# A minibinder against a Pandoraea response regulatory domain

Target, a response regulatory domain-containing protein from Pandoraea: MKSCLSPKYQVYLVEDSALIRERLLTRLAALPLVHVIGFATSVREAIEGIDGHKPDAVILDLKLTDGTGLTVLKHLKEHLPGVLVIVLTNYAVPYIQDICMKGGAAFFLDKTAELGRLLEIVQTLSTQQKQ

Starting binder, 67 residues: MSAEERIALLRELAERIRSSPGLSREKKRAGMDFFEDLAREAERDESVREEAEAILREALAYWRRSQ

Here is the predicted structure of the unmutated complex.
């Protein structure tokens, strides 16, 4: 439930590493049209938070404290198909990329090599939304 | 599938990934870590078991075809 008075692109972050999560939050906060509306470290927390916030996009890690992000991805495809999913993971392996893309991910990014690409994507999406 | 069948699936999947000529050692480990995590999720959480097991079966089929 995002406010019509906020032109900012609403992002939800799913990442169980505190260090990586803080780094992502810092970099995303530097994007003027982006607001990170929440984060989760687990599958259960993510599903509950995303259902409640209905963000424009989710940045999704596949390794979570209580399972894999594939469960989150499936939930979003089935229940919130308008939410754009960006997978950001250390598991950038061809078969895993294929199942994520078939599962509804719009982008699949290597967490160690493509943080800059992630920020470019989110910035582009945020500027497209304001029109 | 039974727990015994899941263990056997993972064992064969590991052998096929290890034998794959097209993956670095690092990518082989990352792939196995993911499938092992998925199998643990299937064992611990009935609500996701069917989907997790379907993904594991498809992964094995993928790796069988790539050899």
């Amino acid at each position: 439930m995002k406010s019509c008075l906020s032109p900012k692109y609403q992002v939800y972050l799913v990442e169980d590493s505190a260090l990586i999560r803080e780094r992502l939050l810092t970099r995303l906060a530097a994007l003027p049209l982006v607001h990170v509306i929440g984060f989760a470290t687990s599958v259960r927390e993510a599903i509950e938070g995303i259902d409640g916030h209905k963000p424009d996009a989710v940045i999704l890690d596949l390794k979570l404290t209580d399972g894999t992000g594939l469960t989150v991805l499936k939930h979003l495809k089935e229940h919130l198909p308008g939410v754009l999913v960006i997978v950001l993971t250390n598991y950038a392996v061809p078969y895993i990329q294929d199942i994520c893309m078939k599962g509804g991910a719009a982008f699949f990014l290597d967490k160690t090599a493509e943080l800059g690409r992630l920020l470019e994507i989110v910035q582009t999406l945020s500027t497209q939304q304001k029109q | 599938m039974s727990a015994e069948e899941r263990i056997a699936l993972l064992r064969e999947l590991a052998e096929r990934i290890r034998s794959s000529p097209g993956l670095s050692r690092e990518k082989k480990r990352a792939g196995m870590d993911f499938f092992e995590d998925l199998a643990r999720e299937a064992e611990r959480d009935e609500s996701v078991r069917e989907e997790a097991e379907a993904i594991l079966r498809e992964a094995l089929a993928y790796w069988r075809r790539s050899q």

The site spans two helical stretches of the target, one bearing L70, T71 and K74, the other P94, Y95, I96 and I99, along with neighboring loops. The binder meets it mainly through helices 2 and 3. All structures and outcomes here are computed predictions, with no measurements behind them.

## The surface around target Y95

The first variant is A30P/A59V. Binder A30, in helix 2, grazes target N90 and Y91, while A59, in helix 3, rests on target Y95 and hydrogen-bonds to it through the backbone. The result is a large loss of predicted affinity. No reliable binding pose emerges. Proline may disrupt helix 2, and branched valine may crowd Y95.

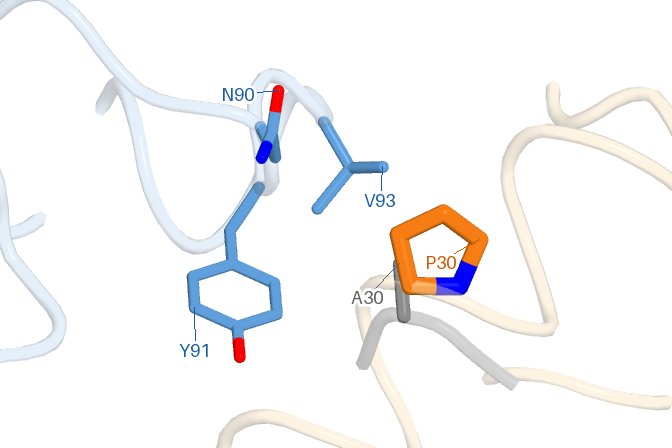
A30P beside target N90, Y91 and V93, with the old side chain gray, the new one orange and target residues blue. In every panel, a dashed line is a polar contact in that particular model; the description keeps to bonds found in a majority of the models.

F35Y/L38K alters helix 2, where F35 lies against target Y95 and I96, and L38 against T68. When it is modeled, the complex is strongly destabilized. The binder's placement becomes uncertain, plausibly because a hydroxyl and a charge are costly to bury where nonpolar side chains sat.

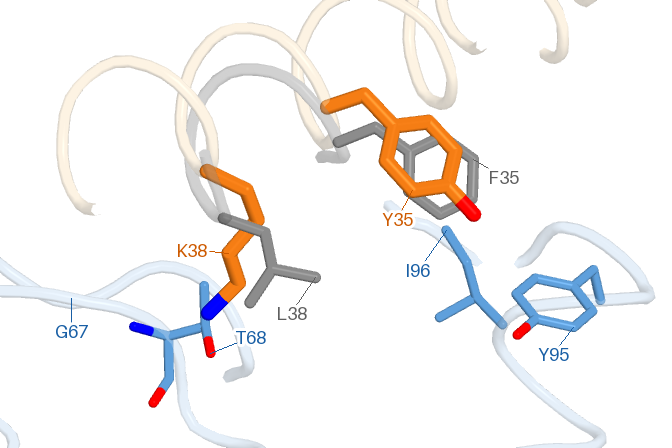
F35Y/L38K laid onto the earlier design's pose, with target G67, T68, Y95 and I96.

V48S/A59F replaces a binder loop valine that brushes target T71 and the alanine against Y95. The pair weakens predicted binding. S48 has no lasting contact, while F59 reaches target L70, Y95, I96 and I99. The pose shifts: binder I17 and Y62 gain contacts, but F34 leaves target T68 and L70, and binder E41 loses its hydrogen bond to the T68 backbone. The new ring seems to gain its packing at the expense of helix 2.

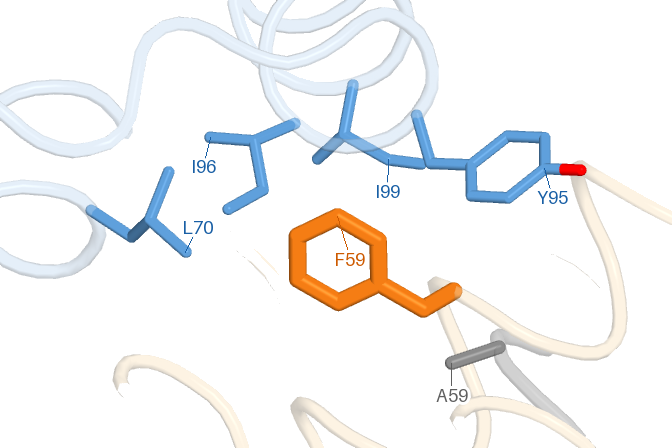
A59F with target L70, Y95, I96 and I99.

E58K/A59L changes adjacent helix 3 residues, one skimming target Y95 and the other seated on it. This is a large loss for predicted binding, with no dependable pose. Bulk at 59 is again a suspect, though the charge reversal may contribute.

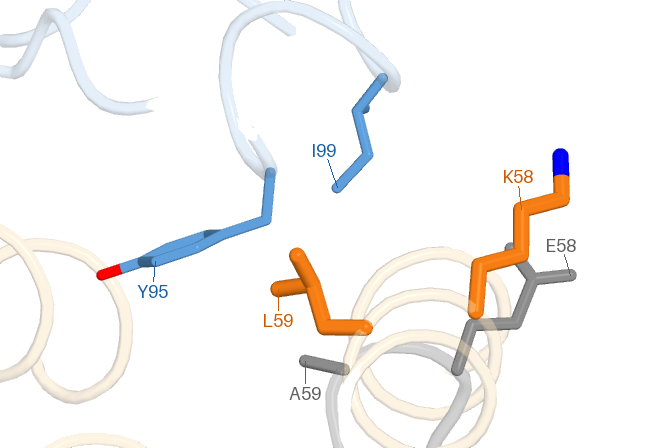
E58K/A59L near target Y95 and I99.

## Target K74 and the central hydrophobic patch

Consider D33H/E51Q. Binder D33, in helix 2, lightly touches target Y91, and E51, in helix 3, lies against K74. The pair hurts predicted binding. H33 holds no steady contact and Q51 only grazes target T71 and K74, although binder W63 gains Y95. Removing a negative charge beside the lysine is a likely cost.

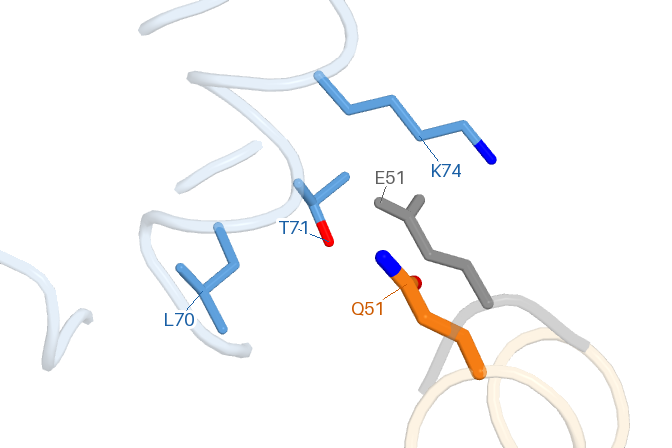
E51Q with target L70, T71 and K74.

F35S/E51L replaces the binder ring against target Y95 and I96 and the glutamate beside K74. Predicted binding is down against the best design so far, still the starting sequence. S35 hydrogen-bonds to Y95, L51 meets T71 and K74, and binder I17, G31 and W63 all pick up Y95. These additions apparently cannot repay the loss of the ring, the charge or both.

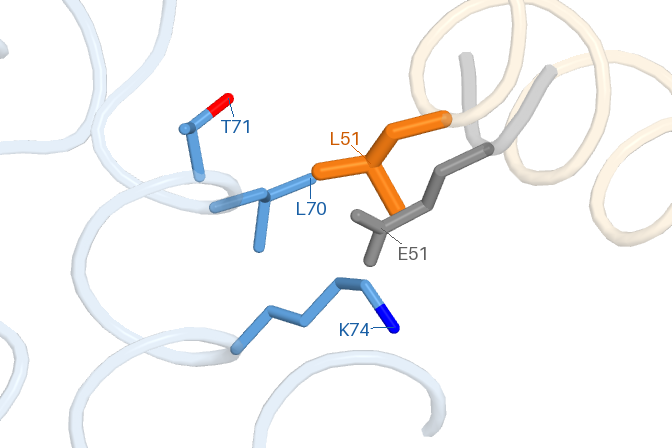
E51L with target L70, T71 and K74.

In F34Y/Y62N, the original binder F34 nestles among target L62, T68, L70, Y91 and I96, and Y62, in helix 3, leans on Y95. The variant gives a large drop in predicted affinity and cannot be placed reliably. The mostly nonpolar patch may have no room for a hydroxyl, and asparagine probably cannot replace the aromatic surface at 62.

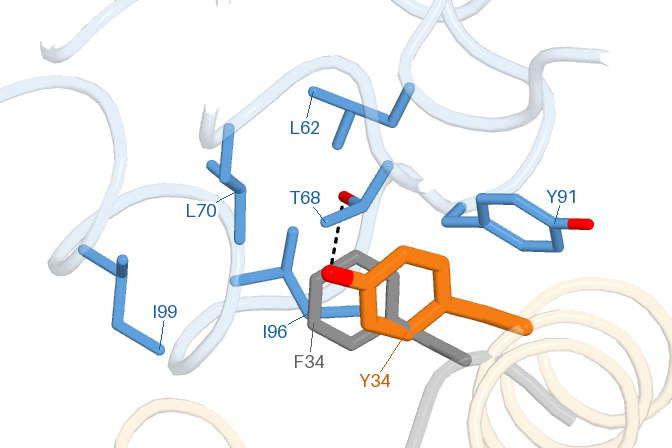
F34Y among target L62, T68, L70, Y91, I96 and I99.

## Charged positions along helices 2 and 3

R49A/E58R changes helix 3, where R49 has no stable target contact and E58 skims Y95. When it is modeled, the complex is stabilized, and both changes carry forward. A49 remains off the target and R58 still only skims Y95, while binder D33 now settles against target Y91. These contacts do not clearly explain the gain.

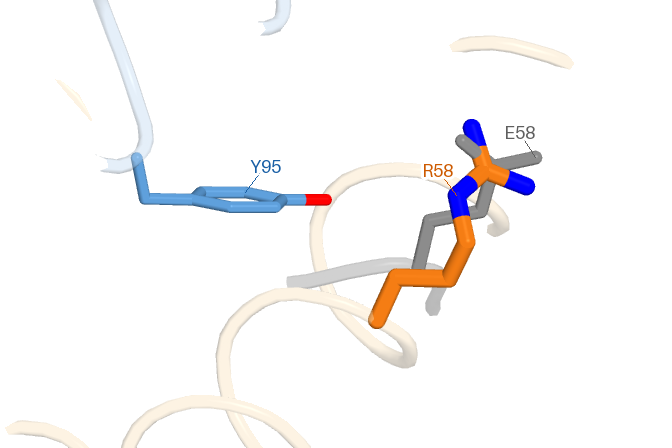
E58R beside target Y95.

K28Q/E51L replaces a helix 2 lysine with no regular target partner and the glutamate that now forms a salt bridge with target K74. The pair greatly weakens predicted binding. Q28 finds no partner, L51 touches K74 without the salt bridge, and binder D33 loses target Y91. Every variant that removes this glutamate has fared worse, suggesting that its charge matters, although none changes it alone.

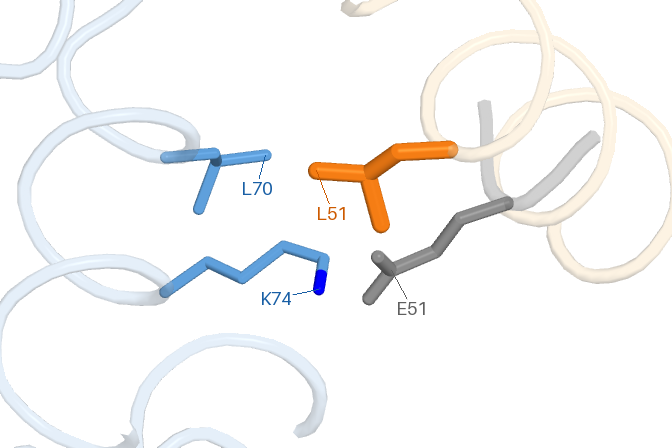
E51L beside target L70 and K74.

R44E/R58I removes two binder arginines, one in helix 2 brushing target D66, the other brushing Y95. It is a large loss for predicted binding, and the pose is unresolved. E44 may repel D66, but such light original contacts leave the cause unclear.

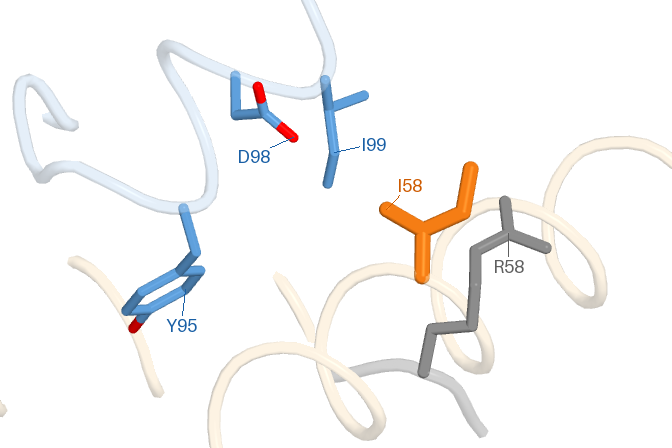
R58I near target Y95, D98 and I99.

Next is E26R/K27Q, early in helix 2. Binder E26 has no persistent contact, and K27 forms a salt bridge with D110 on a target strand. The pair helps predicted binding greatly and joins the best design so far. R26 takes over the salt bridge and adds a hydrogen bond to target T112. Q27 grazes target A92, V93 and P94, and binder F34 loses T68. Arginine's long reach and multiple hydrogen-bond donors probably suit this spot, and removing a glutamate near D110 may also help.

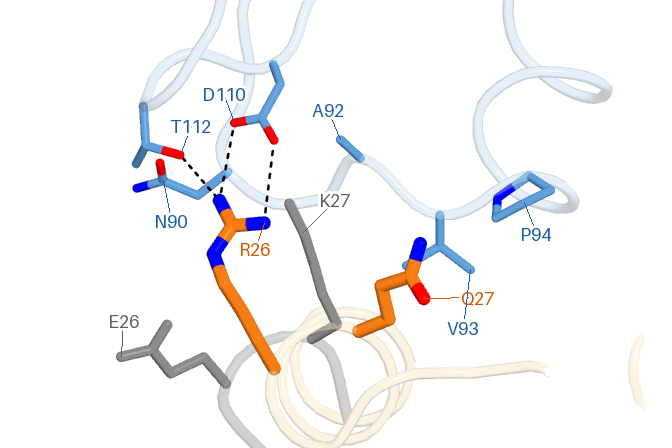
E26R/K27Q with target N90, A92, V93, P94, D110 and T112.

## Target K63, T68 and the stretch from Y91 to Y95

G31F/D37Y sits in helix 2. Binder G31 just reaches target V93 and I96, while D37 forms a salt bridge with K63 and a hydrogen bond to Y91. Predicted binding is far down against the best design so far, with no credible pose. The two large rings may keep the helix from seating, particularly where glycine allowed a close approach.

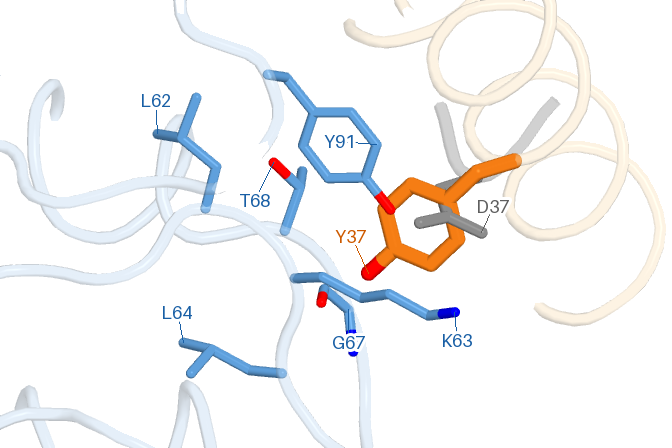
D37Y with target L62, K63, L64, G67, T68 and Y91.

D33S/A59L changes the binder aspartate against target Y91 and the alanine against Y95. Predicted affinity falls sharply, and no pose is trustworthy. Valine, phenylalanine and leucine at 59 all appear in poorer variants, consistent with limited room, though each comes with a second change.

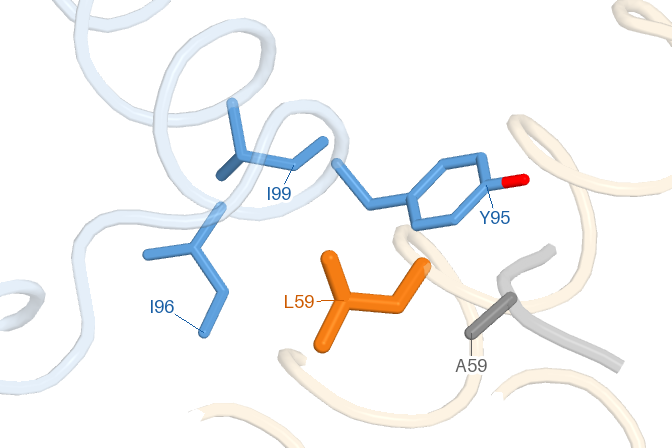
A59L beside target Y95, I96 and I99.

R26N/Y62K replaces the binder arginine engaging target D110 and T112 and the tyrosine on Y95. The modeled complex is severely destabilized, leaving the binder's position uncertain. Asparagine is short and neutral, and lysine has no ring, so both anchoring points probably suffer.

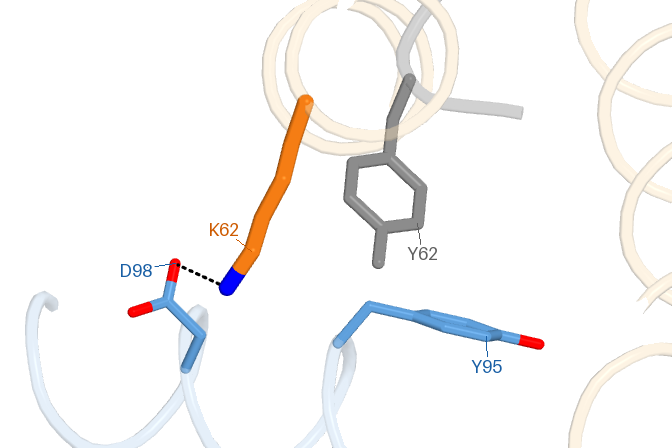
Y62K near target Y95 and D98.

L23F/D33L changes a binder loop leucine that lightly touches target V93 and P94, plus the aspartate on Y91. Together they weaken predicted binding substantially. With no reliable pose, the reason is tentative: phenylalanine may be too bulky for the loop, or position 33 may prefer aspartate.

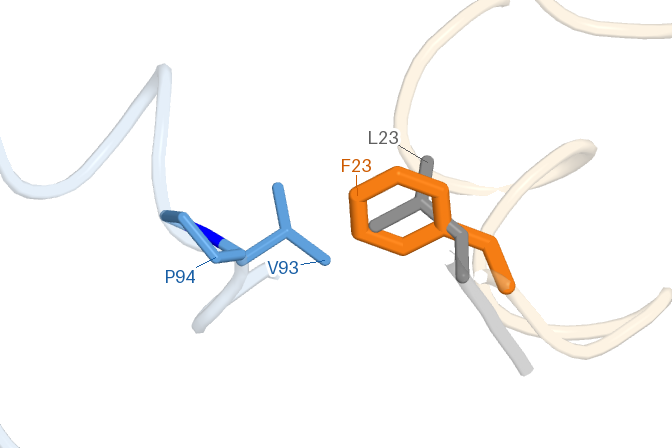
L23F beside target V93 and P94.

K28Q/D37L replaces the unpartnered helix 2 lysine and the aspartate bonded to target K63 and Y91. This is a gain for predicted binding, and both changes are kept. Q28 makes no steady contact, while L37 lies against target K63 and T68. Leucine may cover their nonpolar portions without the cost of stripping water from a charge, and it favors a helix more than aspartate does. Its effect cannot be separated from that of K28Q.

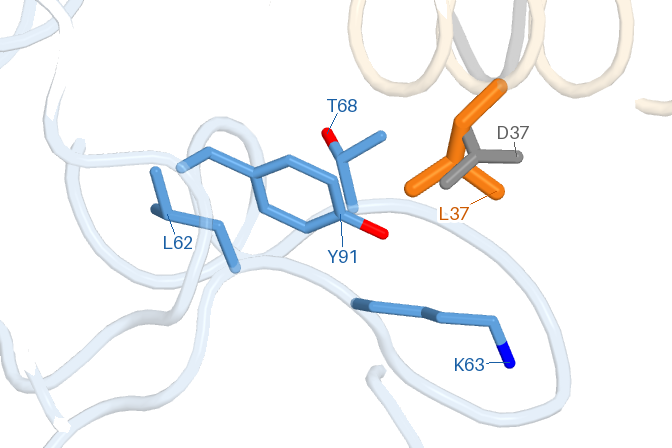
D37L with target L62, K63, T68 and Y91.

Now take L23G/L38P. Binder L23 currently rests on target V93, and L38 grazes T68 and L70. The pair hurts predicted binding badly, and no convincing pose remains. Glycine likely gives up the loop's packing, while proline may break helix 2 mid-interface.

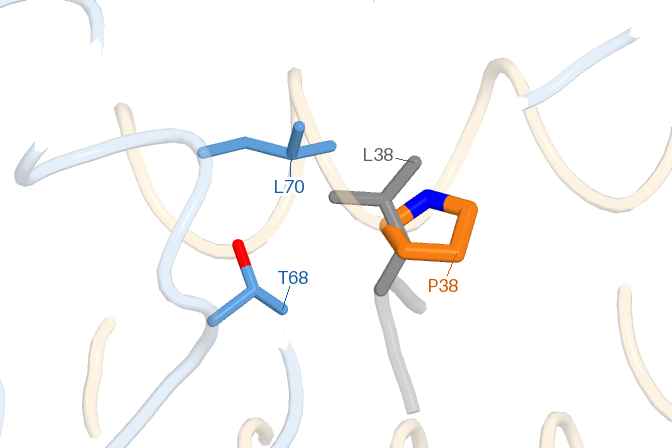
L38P near target T68 and L70.

## The whole interface

The best design overall carries E26R/K27Q/K28Q/D37L/R49A/E58R. It has a confidently modeled interface and is predicted to bind far better than the start.

Final binder: MSAEERIALLRELAERIRSSPGLSRRQQRAGMDFFELLAREAERDESVAEEAEAILRRALAYWRRSQ

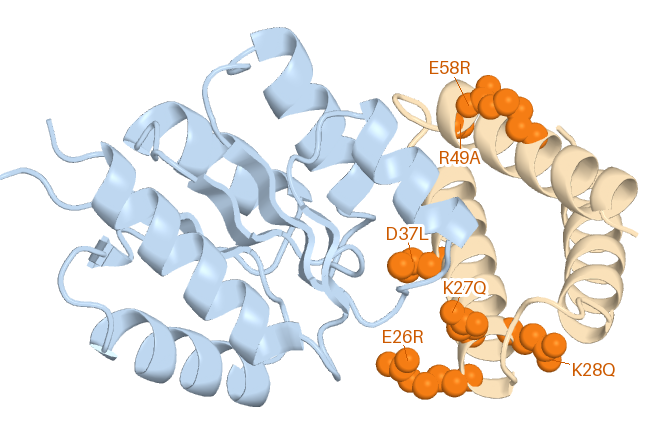
The final complex, with the target pale blue, the binder pale orange and side chains that differ from the start as orange spheres.

The predictions favor a nonpolar face on binder helix 2: F34 in the patch formed by target L62, T68, L70, Y91 and I96, a small A30 against Y91, and L37 against K63 and T68. Target Y95 is best surrounded by binder aromatics F35, Y62 and W63, with a small residue at 59. Binder L23 adds loop packing against target V93.

Around this core, the models favor arginine at binder 26 for target D110 and T112, and glutamate at 51 for K74. Binder E41 hydrogen-bonds to target T68 and T71, although no variant tests it.

The predictions argue against proline in helix 2, added bulk at 31 or 59, more polar replacements at 34, 35 or 38, and loss of the ring at 62. Because every variant pairs two changes, each of these preferences remains an inference.